Single-residue swaps in a minibinder against an HD domain protein

The target was an HD domain-containing protein from the Terrabacteria group, and the binder was a helical miniprotein of 76 residues.

Target sequence: MRLYEVALSIAMKAHRGQVDKAGVDYINHPIYVASLVTSENAKIVALLHDVIEDSAYTLADLKNNGFTEEIIEAVSILTKSKNVSYEDYLKKVKENSLAREVKLADLQHNTDLSRLSKIRACDLKRVEKYRKAIEFLSN

Starting binder sequence: MSLKELILEVLREVVAENVDKDFLEEARLLIEDFEREAKTATPEELEREVAVALYNFFGNRSRPMLEFLERLEAAQ

Folding the sequences together gives this model.
């Protein structure tokens, strides 16, 4: 089985029963992010980028499924710890080309307010933060 | 305590225990919205809006969302 298909299977299991900010099955988010990137490794990272954060899967589980150290490192960088500021998190992401590409695609999807039935002040504040992140990561 | 007041109190507690500090301003704005809505919304309307907003804010099936629903159900 191709590593892409393994990644999709894991993401589907990890996000089973989850919904996104628009109330749509959460698996649609990593699939959409994967569609915005080009290399096989970037697509795999995109599928996995929220798996550690949003499920019981660990980096060791990903290694045991045959993902390369390059992929595992990018997923690890994309998994933000509460103990790390968003600024420091983005600095680490910017230093890794694979993580950076995936995060830019992730942010593009997450800034789309048209997906929300009701836009609140917190949504506007979040999108403002994400637009600044896009600017930082693009330069 | 009214149901509206209970909803707001449980929301504040769940947010305070679970919000990453980088999202504190977003959480503050959300709580302010619900404080205004609580003045005019029925308890059922407020409960539904809080649940949807928690899904939006924390993602689905997150521990904070489940904790909110469990605490609220137990208090009713």
């Amino acid at each position: 089985m191709r590593l892409y298909e393994v990644a999709l299977s894991i993401a589907m299991k990890a996000h089973r029963g989850q919904v996104d900010k628009a109330g749509v099955d959460y698996i649609n988010h990593p699939i959409y992010v994967a569609s915005l990137v080009t290399s096989e490794n970037a697509k795999i990272v995109a599928l996995l980028h929220d798996v550690i954060e949003d499920s019981a899967y660990t980096l060791a589980d990903l290694k045991n499924n045959g993902f390369t150290e390059e992929i595992i490192e990018a997923v690890s960088i994309l998994t933000k710890s509460k103990n790390v500021s968003y600024e420091d998190y983005l600095k680490k992401v910017k230093e890794n080309s694979l993580a950076r590409e995936v995060k830019l695609a992730d942010l593009q999807h997450n800034t789309d307010l048209s997906r929300l039935s009701k836009i609140r002040a917190c949504d506007l504040k979040r999108v403002e933060k994400y637009r600044k992140a896009i600017e930082f990561l693009s330069n | 305590m009214s149901l509206k007041e209970l909803i707001l109190e449980v929301l504040r507690e769940v947010v305070a225990e679970n919000v990453d500090k980088d999202f504190l301003e977003e959480a503050r704005l959300l709580i302010e919205d619900f404080e205004r809505e609580a003045k005019t919304a029925t308890p059922e309307e407020l409960e539904r809006e809080v649940a949807v907003a928690l899904y939006n804010f924390f993602g689905n099936r997150s521990r904070p969302m489940l904790e909110f629903l469990e605490r609220l159900e137990a208090a009713q």

The site was rich in positive charge. At the start, binder Asp20 and Asp22 formed salt bridges with target Lys80, while binder helix 2 lay along target Arg120, Ala121, Cys122, Lys125 and Arg126. Binder Asp33, Glu37 and Glu49 all paired with target Arg120.

All structures and binding outcomes here were computed, and none was measured. Each round made one swap in the reference, meaning the best design so far, which was initially the starting binder.

Round 1. Binder Ser62 to Pro: predicted to be a worse binder. Ser62, in helix 4, had no consistent target contact, whereas the proline rested against target Gln18, Tyr26 and Asp54. Elsewhere, binder Glu17 gained a salt bridge to target Lys82 and binder Asp20 gained one to target Lys129, but both bridges to target Lys80 disappeared. Those losses, or proline's constraint on the backbone, may have outweighed the new contacts. The swap was dropped.

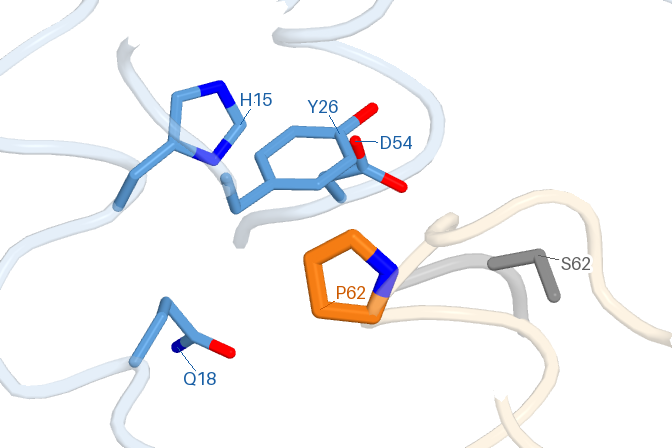
Binder Ser62 to Pro near target His15, Gln18, Tyr26 and Asp54, with the old binder laid onto the new pose, the old side chain gray, the new one orange and target residues blue. Each close-up shows one of several predicted models, with close polar atoms joined by dashes; only those that persist from model to model count as bonds in the text.

Round 2. For binder Glu37 to Gln, our model estimated greatly diminished binding. Glu37, in helix 2, had formed salt bridges with target Lys118 and Arg120, and the glutamine variant could not be placed reliably on the target. Glutamine keeps roughly the same shape without the charge, so this pose may have depended on those bridges. Glu37 stayed.

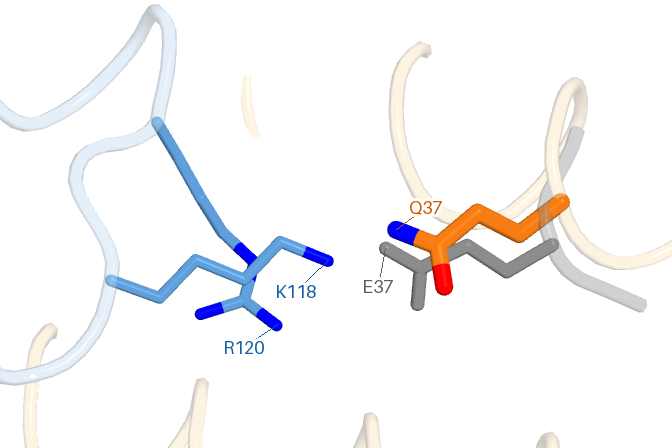
Binder Glu37 to Gln, with target Lys118 and Arg120.

Round 3. Bottom line on binder Leu30 to Lys: much poorer predicted binding. This helix 2 leucine had sat against target Cys122, and with lysine no convincing complex emerged. The swap probably cost a nonpolar contact while bringing positive charge toward an already basic surface. The reference was unchanged.

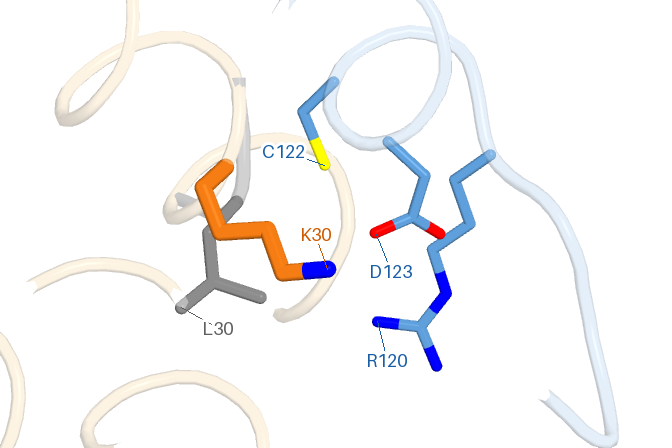
Binder Leu30 to Lys, with target Arg120, Cys122 and Asp123.

Round 4. Leu29 to Arg, applied to this binder, yielded what was modelled as a far looser binder. Leu29, also in helix 2, had touched target Ala121, Cys122 and Lys125. The arginine variant had no dependable binding arrangement. Repulsion from target Lys125 and the loss of a compact hydrophobic contact were plausible causes, and the leucine was retained.

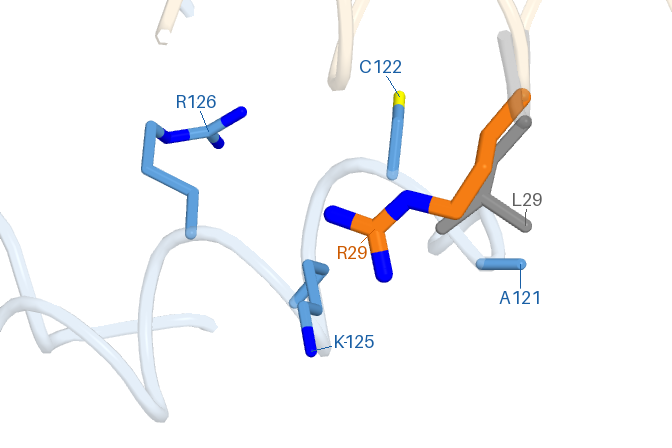
Binder Leu29 to Arg, laid onto the earlier design's pose, with target Ala121, Cys122, Lys125 and Arg126.

Round 5. Binder Asp22 to Glu was unfavorable for predicted binding. From the loop before helix 2, Asp22 had paired with target Lys80, touched target Ser85 and Tyr86, and hydrogen-bonded to the backbone of that tyrosine. With glutamate, the binder's placement became uncertain. Since the charge was preserved, the extra methylene may have spoiled the fit of this short-range network. The swap was not kept.

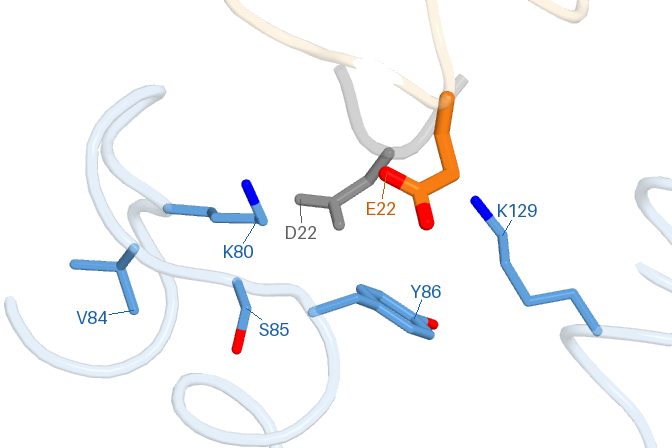
Binder Asp22 to Glu, laid onto the earlier design's pose, with target Lys80, Ser85, Tyr86 and Lys129.

Round 6. Binder Tyr55 to Leu: expected to be a much worse binder. Tyr55, in helix 3, had no persistent contact with the target in the starting design, yet the leucine variant could not be positioned with confidence. The contacts did not explain this result. The starting binder remained the reference.

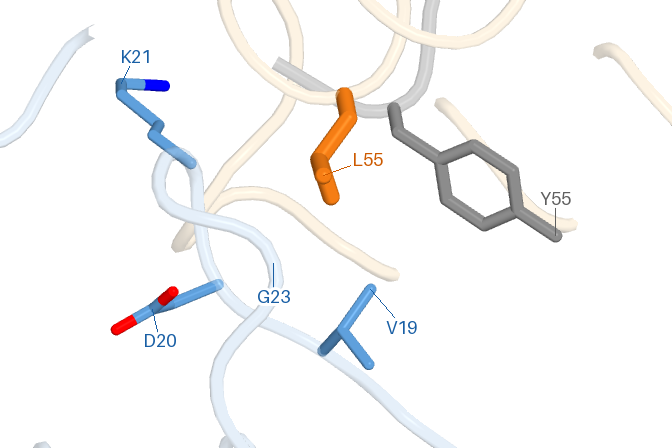
Binder Tyr55 to Leu, with target Val19, Asp20, Lys21 and Gly23.

Round 7. For binder Glu37 to Trp, our model estimated a large boost in binding. The salt bridges from this position to target Lys118 and Arg120 vanished, and the tryptophan found no lasting target partner. The binder shifted, bringing its Phe23 against target Tyr86, its Glu26 against target Lys129 and its Asp33 against target Arg120. Binder Asp22 let go of target Lys80 and Ser85. Glutamine had removed the same charge and fared badly, so charge removal alone could not account for the gain. The bulky ring may have favored a different seating, though its own contacts did not show how. This variant became the reference.

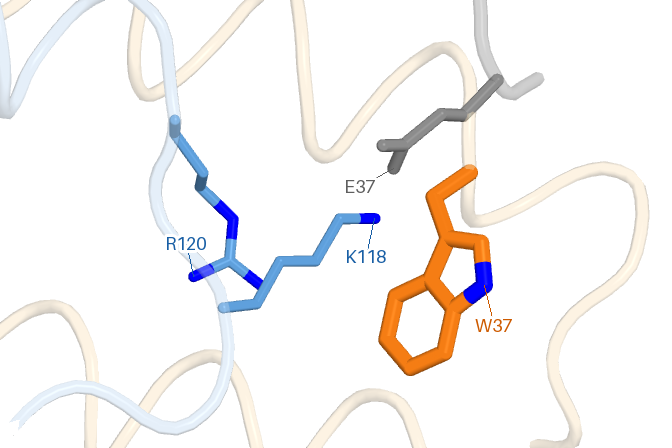
Binder Glu37 to Trp, with target Lys118 and Arg120.

Round 8. Bottom line on binder Gly59 to Ala: far poorer computed binding. In the new reference, Gly59 lay in the loop between helices 3 and 4, just grazing target His29, Asp50, Asp106, Asn110 and Tyr130. The alanine variant gave no trustworthy pose. There may have been no room for a methyl group, or the loop may have needed a backbone conformation that glycine adopts more easily. Glycine stayed.

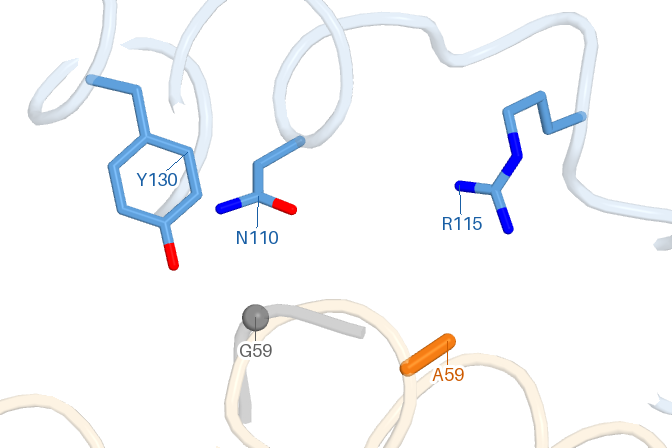
Binder Gly59 to Ala, laid onto the earlier design's pose, with target Asn110, Arg115 and Tyr130.

Round 9. Tyr55 to Ser, applied to this binder, yielded a much looser predicted interaction. In the reference, Tyr55 now leaned on target Val24 and Tyr26, and with serine the complex was no longer well defined. Serine was probably too small to cover that patch. Leucine had also fared badly here in the starting binder, which suggested that the position needed something more specific than hydrophobicity, perhaps the aromatic ring. The swap was discarded.

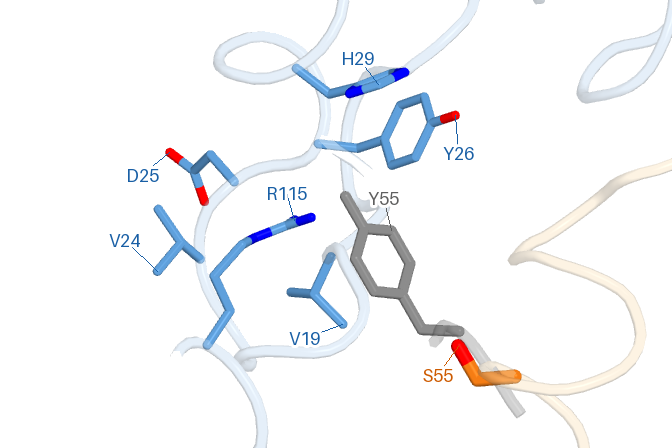
Binder Tyr55 to Ser, with target Val24, Tyr26, His29 and Arg115.

Round 10. Binder Asn60 to Gln was strongly unfavorable for modelled binding. Asn60, in the loop after helix 3, had rested on target His29 and hydrogen-bonded to target Asn110 and Arg115. Glutamine touched target Val19 instead, and the binder moved. Its Arg61 gained contact with target Tyr26, but its Phe23 came away from target Tyr86, Lys129 and Tyr130. The longer side chain apparently did not fit the original polar niche. The reference stood.

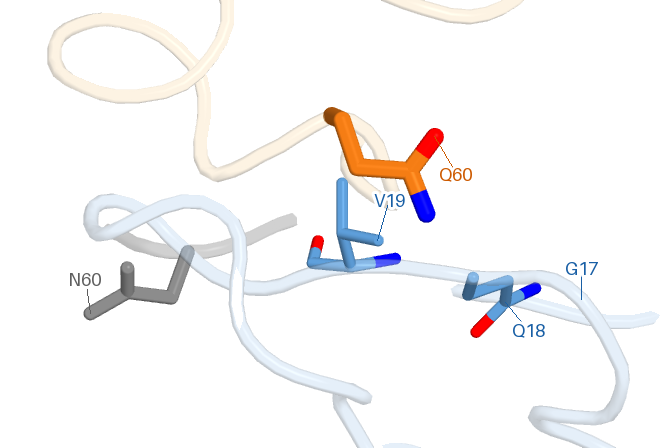
Binder Asn60 to Gln, with the old binder laid onto the new pose, beside target Gly17, Gln18 and Val19.

Round 11. Binder Asn56 to Ile: predicted to be a roughly neutral change. Asn56, in helix 3, had touched target Leu116, and isoleucine reached both that residue and target Arg115. Binder Glu49 also gained a hydrogen bond to target Ser117. However, binder Ser62 lost its hydrogen bond to target Gln18, and binder Leu66 and Leu69 lost their packing against target Gln18 and Lys21, respectively. Gains on helix 3 may have been offset by losses on helix 4. Asn56 was retained.

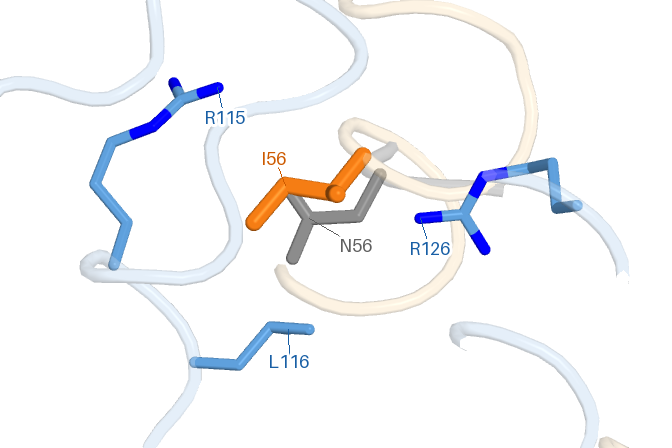
Binder Asn56 to Ile, with target Arg115, Leu116 and Arg126.

Round 12. For binder Arg61 to His, our model estimated essentially no change in binding. This loop arginine had lain against an acidic cluster, target Asp50, Glu53 and Asp54, forming salt bridges with the latter two. Histidine stayed against the same cluster and hydrogen-bonded to Asp50 and Asp54. Those bonds seemed to compensate for the lost bridges, so a full positive charge may not have been essential. The reference kept Arg61.

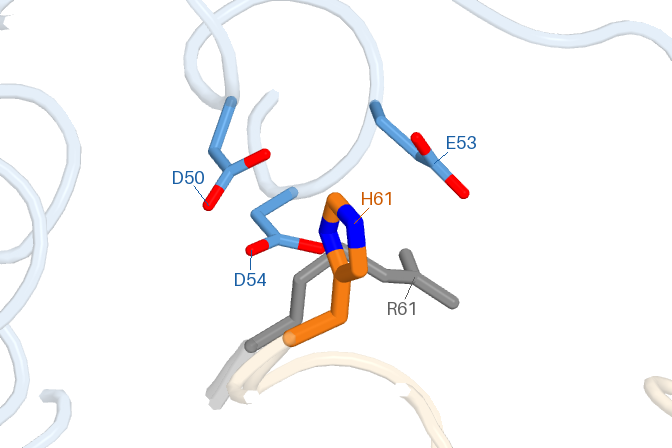
Binder Arg61 to His, with target Asp50, Glu53 and Asp54.

Round 13. Bottom line on binder Leu30 to Lys, this time alongside Trp37: much poorer predicted binding. Leu30 still met target Cys122 in the reference, and lysine again left the binder without a credible placement. The same result in both backgrounds strengthened the inference that this spot suited a nonpolar side chain better than a positive one. The swap was dropped.

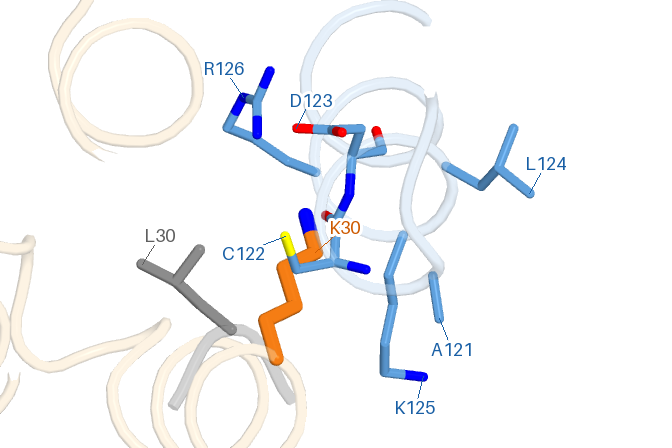
Binder Leu30 to Lys, laid onto the earlier design's pose, with target Ala121 through Arg126.

Round 14. Phe57 to Met, applied to this binder, yielded a design computed to be about equivalent to the reference. Phe57, in helix 3, had pressed against target Cys122, whereas methionine only brushed target Arg126 and Tyr130. Binder Glu26 also stopped packing against target Lys129. The ring appeared dispensable when another sizeable hydrophobic side chain took its place. Phe57 stayed.

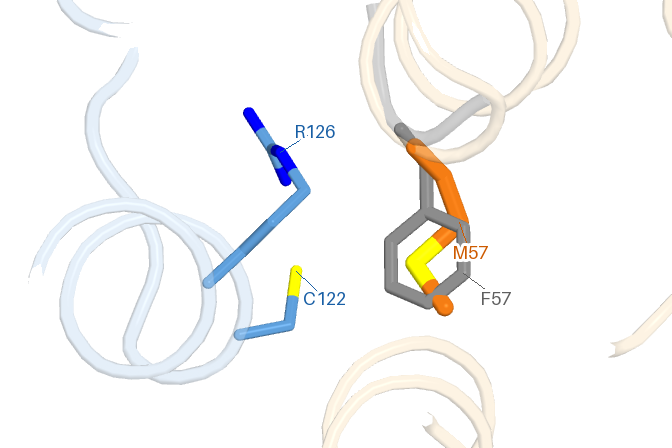
Binder Phe57 to Met, with target Cys122 and Arg126.

Round 15. Binder Asn60 to Ser was favorable for predicted binding. Serine preserved the contact with target His29 and the hydrogen bonds to target Asn110 and Arg115. In addition, the backbone of binder Gly59 gained a hydrogen bond to target Asn110. A shorter polar side chain may have let the loop settle closer, which also fitted the poor result with the longer glutamine. This variant became the reference.

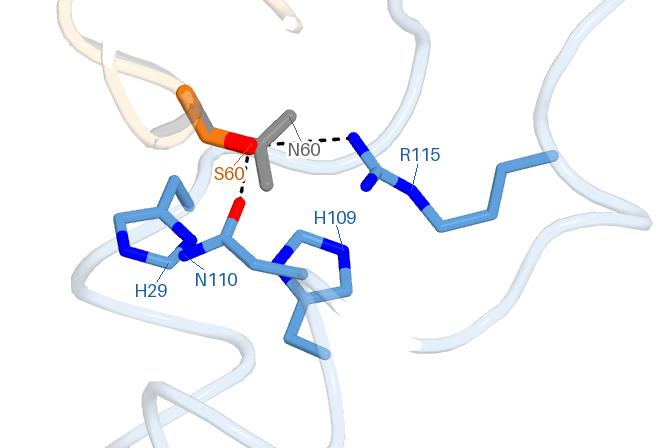
Binder Asn60 to Ser, with target His29, His109, Asn110 and Arg115.

Round 16. Binder Glu49 to Asp: expected to be a much worse binder. Glu49, in helix 3, had only glancing contact with target Ser117 and Arg120, and aspartate kept just a light touch on the latter. Farther away, binder Asp22 gained contact with target Ser85, but binder Gly59 and Ser60 lost their hydrogen bonds to target Asn110, and binder Ser62 lost its bond to target Gln18. These losses probably mattered, although the local contacts did not explain how the swap caused them. Glu49 was retained.

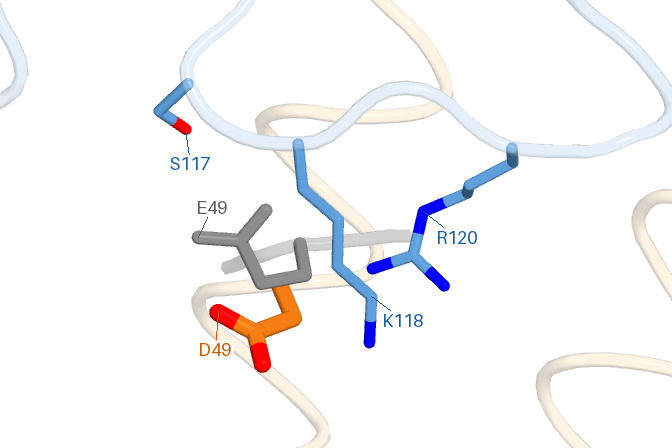
Binder Glu49 to Asp, with target Ser117, Lys118 and Arg120.

The best design was the reference from round 15, carrying Glu37 to Trp and Asn60 to Ser. It was predicted to bind far better than the starting binder, and its interface was modelled with confidence.

Final binder sequence: MSLKELILEVLREVVAENVDKDFLEEARLLIEDFERWAKTATPEELEREVAVALYNFFGSRSRPMLEFLERLEAAQ

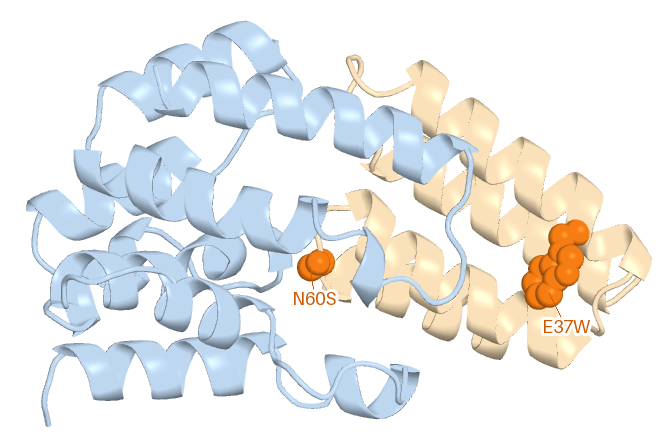
The whole final complex, with the target pale blue, the binder pale orange and the side chains that differ from the start as orange spheres.

Along the target's basic face, the predictions favored a mixture of acidic and hydrophobic side chains. Binder Asp20, Glu26 and Asp33 paired with target Lys80, Lys129 and Arg120, respectively. Binder Leu29 and Leu30 covered target Cys122, and binder Phe23 lay against target Tyr86, Arg126, Lys129 and Tyr130. Tryptophan was preferred at binder position 37, apparently for an indirect effect on the pose.

In the binder loop after helix 3, the predictions favored glycine at 59 and a small hydrogen-bonding side chain at 60, facing target Asn110 and Arg115. Either arginine or histidine at 61 suited the target's acidic cluster. Binder helix 4 extended the interface to target Gln18, Lys21 and Ala22, while binder positions 56 and 57 tolerated isoleucine and methionine without a clear gain.

The predictions argued against positive charge at binder positions 29 and 30, glutamine at 37, larger side chains at 59 and 60, proline at 62, and leucine or serine in place of Tyr55. They also favored keeping aspartate at 22 and glutamate at 49, where even a swap that preserved the charge weakened modelled binding.